# Fitting a nanobody to a mixed charged and nonpolar site on an XRE family regulator

Exposed hydrocarbon is favorable to bury, whereas a charged group covered without a partner pays for the water it loses. This site, on an XRE family transcriptional regulator from Chitinophagaceae, presents both side by side. The target's helices supply basic Lys and Arg, nonpolar Leu, Met and Phe, and an acidic Asp, while nearby loops add Asn, Tyr and further Asp residues. The binder is a 116-residue nanobody (VHH). All structures and outcomes here are computed predictions, and none has been measured.

Target sequence: MNKEKRQKLIKQMIDKGDITLFKEIFDFYDITPVILHLKTNHATLTSHINNPSRLRMGKIISIADYFGVDDFKMITIVYNQIQAERKSKRRK

Starting nanobody: EVKLVESGGGLVQPGGSLRLSCAASGSIASLFAVGWYRQTPGKQRDLVADIYKKGRTIYGDSVKGRFTISRDNTKNTVYLQMNSLKPEDTAVYYCYGLDEDLDPYWGQGTQVTVSS

Here is the predicted structure of the unmutated complex.
Amino acid sequence: MNKEKRQKLIKQMIDKGDITLFKEIFDFYDITPVILHLKTNHATLTSHINNPSRLRMGKIISIADYFGVDDFKMITIVYNQIQAERKSKRRK
Amino acid sequence: EVKLVESGGGLVQPGGSLRLSCAASGSIASLFAVGWYRQTPGKQRDLVADIYKKGRTIYGDSVKGRFTISRDNTKNTVYLQMNSLKPEDTAVYYCYGLDEDLDPYWGQGTQVTVSS
């Protein structure tokens, strides 16, 4: 598996707007290399993928660096997911 | 090495439908992505639709809502259902695949012509 090509693809998809939610990254990218990069575990990262409101800013920036994505774009896709989940809860 | 063979192209009237098929010689379940590009003379290939290993699909803007990509891993076949066809959809349609290293494999193409 070519990690660099895969990271570049994720960056391109974020920049183009094909990925607009944080969790969508993991529709295309394996979680394991990100777990290793963040020095965390599967349960923790999976929890943050499903509920990113608990992600600290430092982790968001570390993920942005990992994919070579602008910090504010990564913050935006995290925020987009938080907002989408808030709107879904209000409609119930 | 994966070999891809398209079928189902042809001539259709505006508003009509066609279904393209792409048969793979290897397992499409092992590919990172499979999909369709199209090309008109003198232009670069444009994305029509992709389906990724985990099931996510992406469509080109001009075909959203009209085209549907699907796959059957047991038949090693990818399908493109094209509805509400327009003259602008006239092109050579290429099946393509990406392996896990993102190396591309292309079919030879099938002509789709939308004309009254």

Numbering is sequential along each chain and follows no antibody scheme. At the start, the binder's CDR1 lays Phe32 against the target's Arg6 and Leu9. In CDR2, Tyr52, Lys54, Arg56 and Ile58 gather around the target's Asp27 and Phe28. In CDR3, Glu100 and Asp103 form salt bridges to the target's Arg6 and Lys5, respectively, while Asp101 hydrogen-bonds to its N-terminal backbone and Leu102 leans on its first helix. Each step is compared with the working design, the best so far.

## Step 1: Leu102Trp

Leu102Trp, in CDR3, is expected to reduce affinity sharply. Leucine rests against the target's Lys5, Arg6 and Leu9, and with tryptophan the binder has no reliable placement. The rigid indole is probably too bulky for this spot on the helix. The starting design stays.

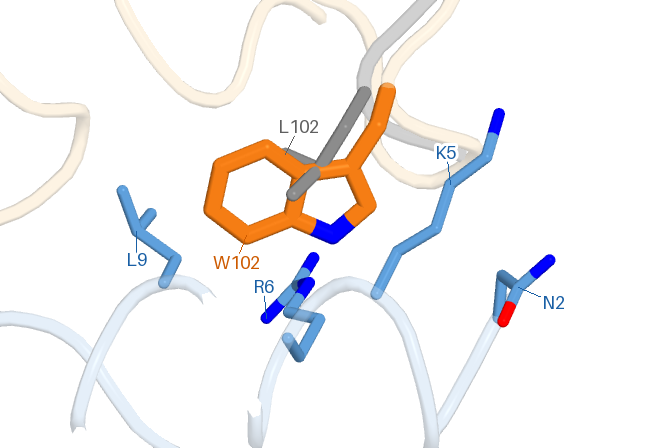
Leu102Trp laid onto the earlier pose near target Asn2, Lys5, Arg6 and Leu9, with the old side chain gray, the new one orange and target residues blue. Each close-up shows one of several predicted models, with close polar atoms joined by dashes; the text counts only contacts that most of the models share.

## Step 2: Leu102Ile

Leu102Ile is expected to reduce affinity. The residue keeps its size and nonpolar character, yet the arrangement in which leucine meets the target's Lys5, Arg6 and Leu9 gives way to an uncertain one. Branching nearer the backbone may fit less well in this version of the interface. The change is set aside.

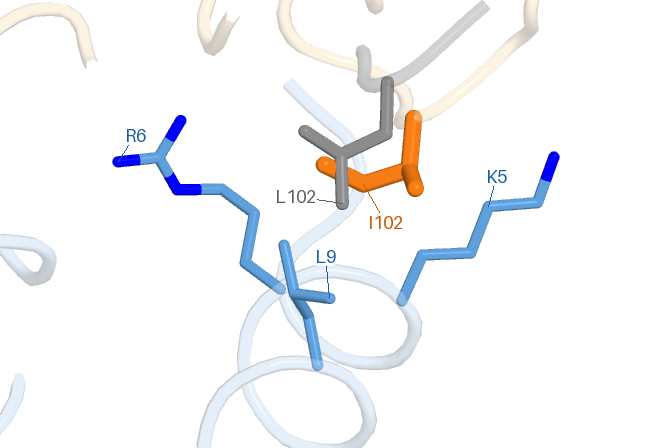
Leu102Ile beside target Lys5, Arg6 and Leu9.

## Step 3: Val34Met

With Val34Met in CDR1, affinity is expected to stay about the same. Neither residue touches the target consistently, which may explain the indifference. The binder's Tyr52 picks up contact with the target's Met13, without evident benefit. Val34 remains.

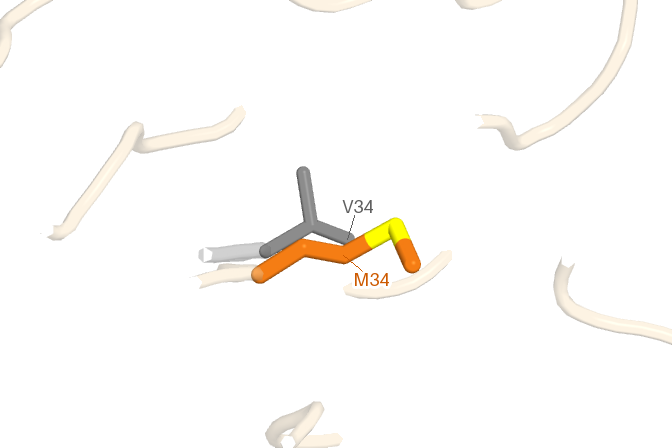
Val34Met, with no target residue close enough to be drawn.

## Step 4: Arg56Gly and Leu102Ile

Together, Arg56Gly in CDR2 and Leu102Ile are expected to enhance affinity. Arginine forms salt bridges with the target's Glu24 and Asp27, hydrogen-bonds to the backbone of Asp18 and lies against Phe28. Glycine gives all this up for a backbone-to-backbone hydrogen bond with Asp27. Ile102 meets Lys5, Arg6 and Leu9, as leucine does. Elsewhere, the binder's Tyr52 and Ile58 reach the target's Met13, and Lys54 reaches Phe28.

Since Leu102Ile alone is unfavorable in step 2, the gain points to glycine. Removing the long side chain may let CDR2 settle closer to the nonpolar surface, which could be worth more than exposed salt bridges. Both changes enter the working design.

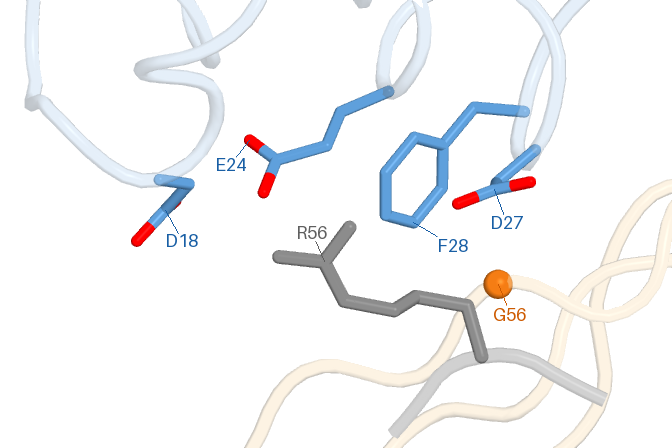
Arg56Gly with target Asp18, Glu24, Asp27 and Phe28.

## Step 5: Lys54Phe

Lys54Phe, also in CDR2, is expected to enhance affinity. In the working design, lysine runs along the target's Asp27, Phe28 and Tyr29 and makes a salt bridge with Asp30. Phenylalanine loses the charge pair but lies against that whole stretch. A flat, rigid ring plausibly covers it better than a flexible chain and is cheaper to remove from water. The binder's Glu100 loses contact with the target's Met1. Phe54 is carried forward.

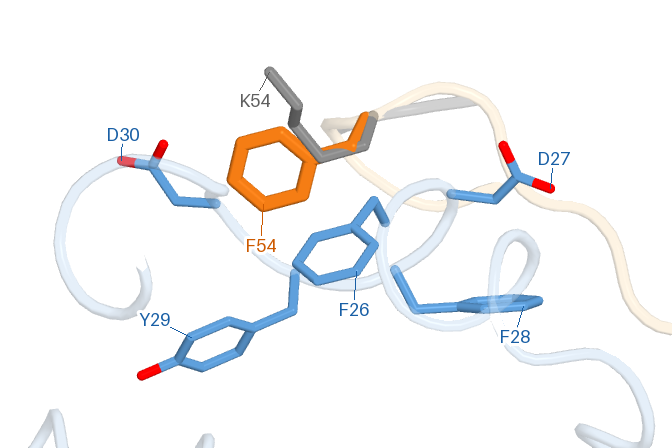
Lys54Phe along target Phe26, Asp27, Phe28, Tyr29 and Asp30.

## Step 6: Ile102Phe

A large reduction in affinity is expected from Ile102Phe. The ring touches the target's Lys5 and Arg6, just as isoleucine now does, but over in CDR2 the binder's Ile58 loses the target's Met13. Taken with the tryptophan result, this suggests that an aromatic residue at 102 disturbs how the binder sits. Ile102 stays.

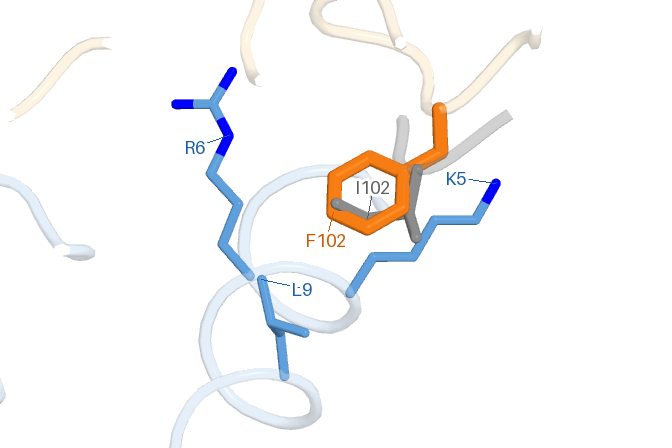
Ile102Phe near target Lys5, Arg6 and Leu9.

## Step 7: Phe32Leu and Phe54Arg

Phe32Leu combined with Phe54Arg is expected to reduce affinity greatly. Beforehand, Phe32 covers the target's Arg6 and Leu9, and Phe54 covers Asp27 through Asp30. Afterward, the complex cannot be modelled with confidence. Losing aromatic surface in two loops at once is a plausible cause, though the share of each change is unknown. Neither is kept.

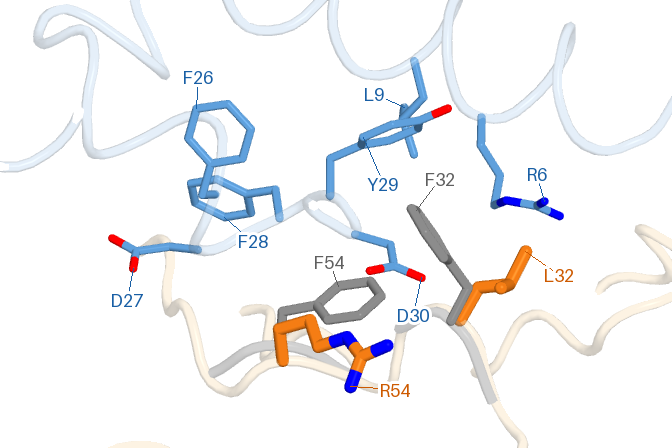
Phe32Leu and Phe54Arg laid onto the earlier pose, with target Arg6, Leu9 and Phe26 through Asp30.

## Step 8: Tyr52Ser

Tyr52Ser, in CDR2, is expected to reduce affinity severely. Tyrosine sits against the target's Met13 and Phe28, whereas the serine variant finds no dependable binding position. Serine offers a hydroxyl without the ring, so it probably leaves this nonpolar patch uncovered. The working design keeps Tyr52.

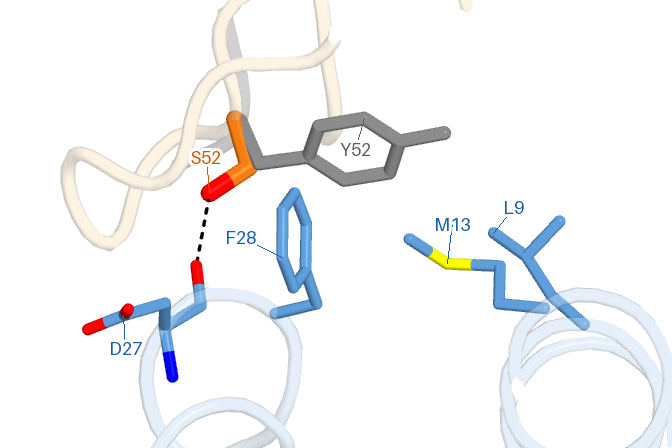
Tyr52Ser facing target Leu9, Met13, Asp27 and Phe28.

## Step 9: Phe54Tyr

Phe54Tyr is expected to leave affinity essentially unchanged. Both rings lie along the target's Asp27 through Asp30, and the added hydroxyl gains no hydrogen bond to the target. The ring appears to do the work, and Phe54 is retained.

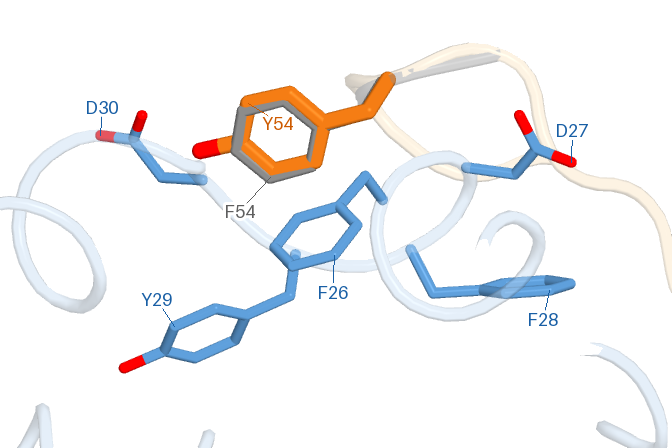
Phe54Tyr along target Phe26 through Asp30.

## Step 10: Gly56Trp

For Gly56Trp, the expectation is a steep reduction in affinity. Glycine's backbone hydrogen bond to the target's Asp27 disappears, and tryptophan contacts Phe28 with the binder in a different pose. The indole likely cannot fit the close approach that glycine allows. The change is dropped.

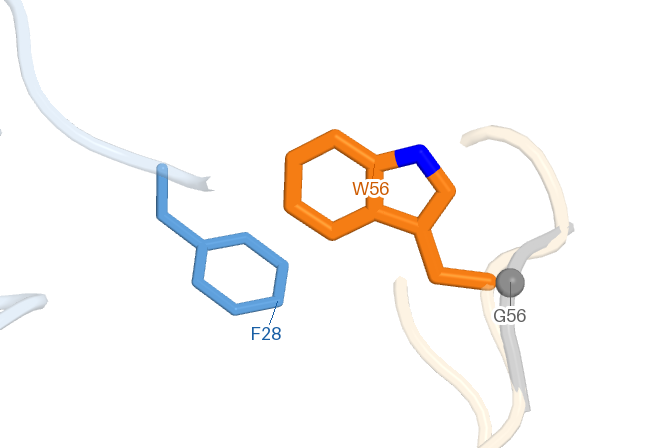
Gly56Trp near target Phe28, with the old binder laid onto the new pose.

## Step 11: Gly56Ser

Gly56Ser is expected to reduce affinity sharply. Where glycine bonds to the backbone of the target's Asp27, serine leaves the binder's placement unresolved. That so small an addition matters suggests either very little room or a loop conformation that comes easily only to glycine. Gly56 stays.

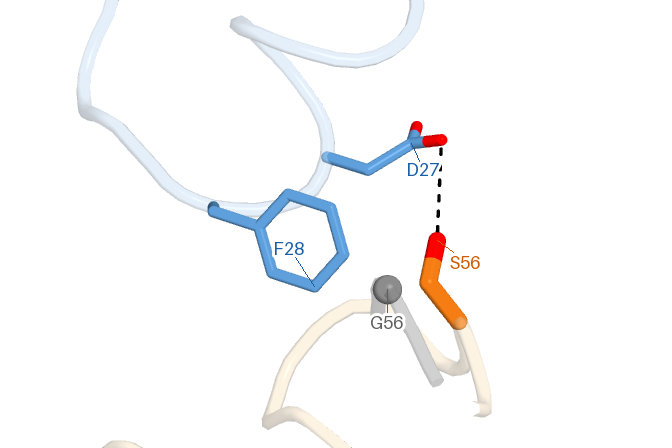
Gly56Ser beside target Asp27 and Phe28.

## Step 12: Tyr52Phe and Phe54Tyr

Making Tyr52Phe and Phe54Tyr together is expected to have little effect on affinity. Phe52 keeps tyrosine's contacts with the target's Met13 and Phe28 and adds Leu9, while Tyr54 again follows Asp27 through Asp30. Both rings survive the exchange, which likely explains the even result. The working design is unchanged.

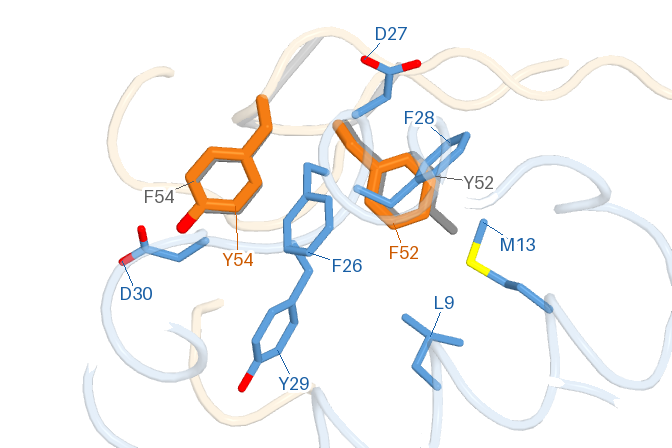
Tyr52Phe and Phe54Tyr with target Leu9, Met13 and Phe26 through Asp30.

## Step 13: Tyr52Lys and Asp103Glu

The pair Tyr52Lys and Asp103Glu is expected to reduce affinity markedly. In the working design, Tyr52 covers the target's Met13 and Phe28, and Asp103 in CDR3 only grazes Lys5. The variant yields no trustworthy arrangement. Placing a charge against a nonpolar patch is the likelier problem, but the longer acid at 103 is not tested alone and may contribute. Both changes are discarded.

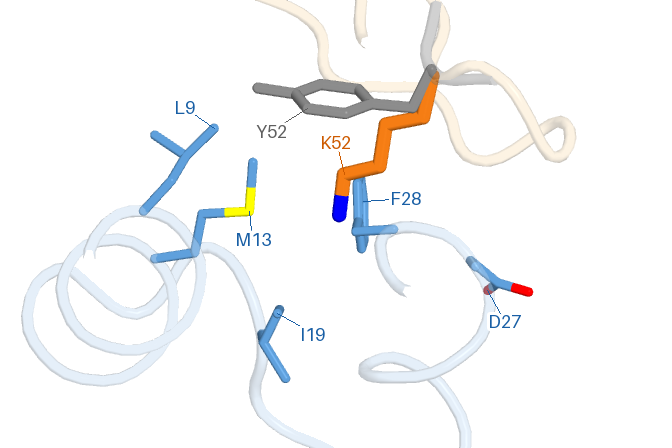
Tyr52Lys laid onto the earlier pose near target Leu9, Met13, Ile19, Asp27 and Phe28.

## Step 14: Tyr52Phe

On its own, Tyr52Phe is expected to keep affinity about level. As in step 12, the ring holds the target's Met13 and Phe28 and also touches Leu9. The hydroxyl thus seems dispensable, and the extra contact brings no clear advantage. Tyr52 remains.

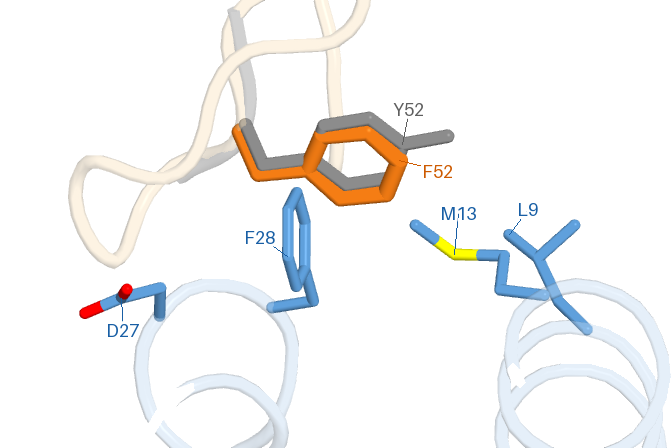
Tyr52Phe with target Leu9, Met13, Asp27 and Phe28.

## Step 15: Tyr52His

Tyr52His is expected to reduce affinity by a wide margin. Histidine still touches the target's Phe28 but loses Met13, and a new backbone hydrogen bond from the binder's Asp101 to the target's Lys5 does not compensate. Imidazole is aromatic, but probably too small and polar to span this patch. It is not adopted.

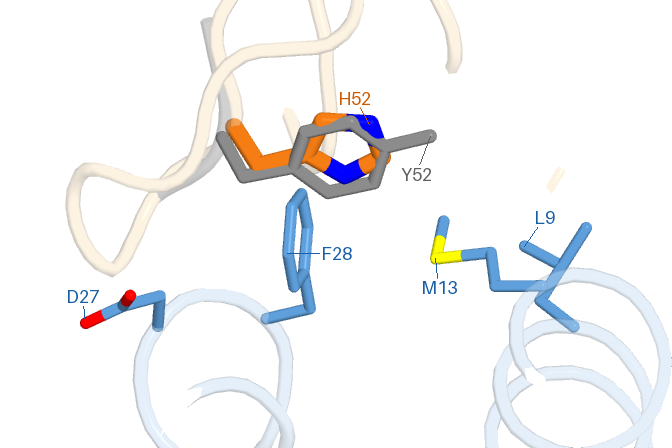
Tyr52His facing target Leu9, Met13, Asp27 and Phe28.

## Step 16: Phe54Arg and Ile102Leu

Phe54Arg with Ile102Leu is expected to reduce affinity. Arginine makes a salt bridge to the target's Asp30 and hydrogen bonds to the backbones of Phe26 and Tyr29. It keeps phenylalanine's contacts with Asp27 and Tyr29 but loses Phe28. Leu102 touches Lys5 and no longer reaches Arg6. The new polar bonds may not repay the lost packing, although the two changes cannot be separated. Neither goes forward.

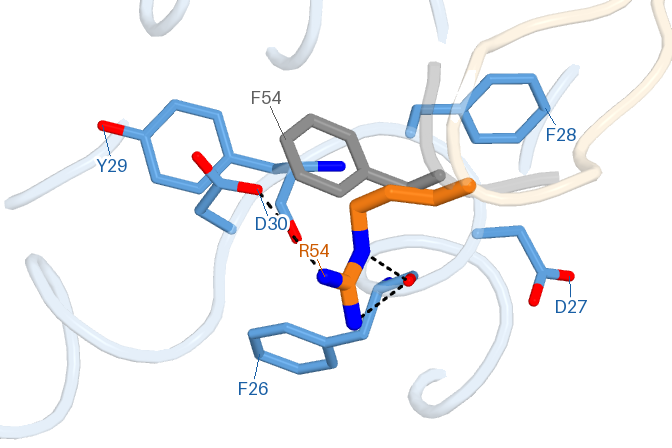
Phe54Arg along target Phe26 through Asp30.

## Step 17: Phe32Tyr

Phe32Tyr, in CDR1, is expected to enhance affinity. The ring stays against the target's Arg6 and Leu9 and gains a hydrogen bond to the backbone of Phe28, presumably through its hydroxyl. Unlike the hydroxyls at 52 and 54, this one appears to have a partner on the target, so one side chain links the first helix to the Phe28 region. The binder's Asp103 also regains its salt bridge with the target's Lys5. Tyr32 joins the working design.

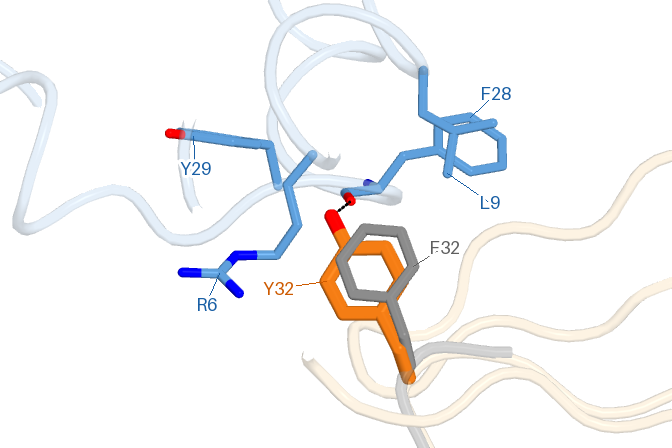
Phe32Tyr among target Arg6, Leu9, Phe28 and Tyr29.

## The resulting design

The best design carries Phe32Tyr, Lys54Phe, Arg56Gly and Leu102Ile. Its affinity is expected to be greatly enhanced over the start, though the modelled interface is only moderately certain.

Final nanobody: EVKLVESGGGLVQPGGSLRLSCAASGSIASLYAVGWYRQTPGKQRDLVADIYKFGGTIYGDSVKGRFTISRDNTKNTVYLQMNSLKPEDTAVYYCYGLDEDIDPYWGQGTQVTVSS

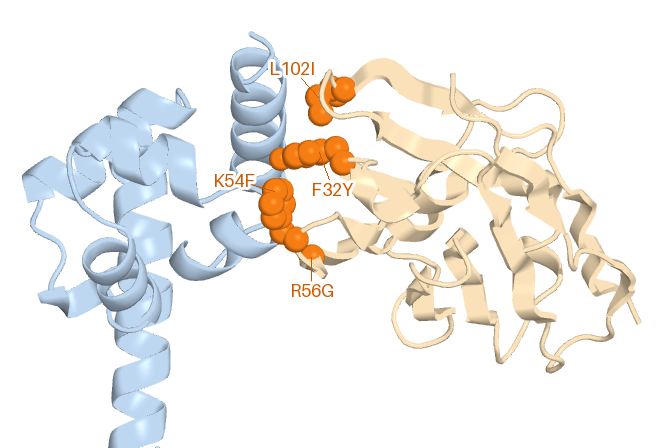
The whole final complex, with the target pale blue, the binder pale orange and side chains that differ from the start as orange spheres.

## What this target wants

The predictions favor aromatic cover around the target's Leu9, Met13 and Phe28. Binder position 52 takes Tyr or Phe against Met13 and Phe28, with Ile58 alongside. Position 54 takes Phe or Tyr along Asp27 through Asp30, and position 32 favors Tyr, which adds a backbone hydrogen bond to its ring contacts. Position 56 favors Gly, bonded backbone to backbone with Asp27.

In CDR3, position 102 suits a medium aliphatic residue against the target's Lys5 and Arg6, with the choice of Ile or Leu apparently depending on the surrounding design. The binder's Glu100 and Asp103 pair with those basic residues and Asp101 bonds to the target's Asn2, though none of these acids is varied alone.

The models disfavor large rings at 102, small or polar replacements for the ring at 52, and every side chain tried at 56. Despite the nearby target acids, designs with Lys or Arg at 54 or 56 are predicted to bind less well than those that offer close packing and backbone hydrogen bonds.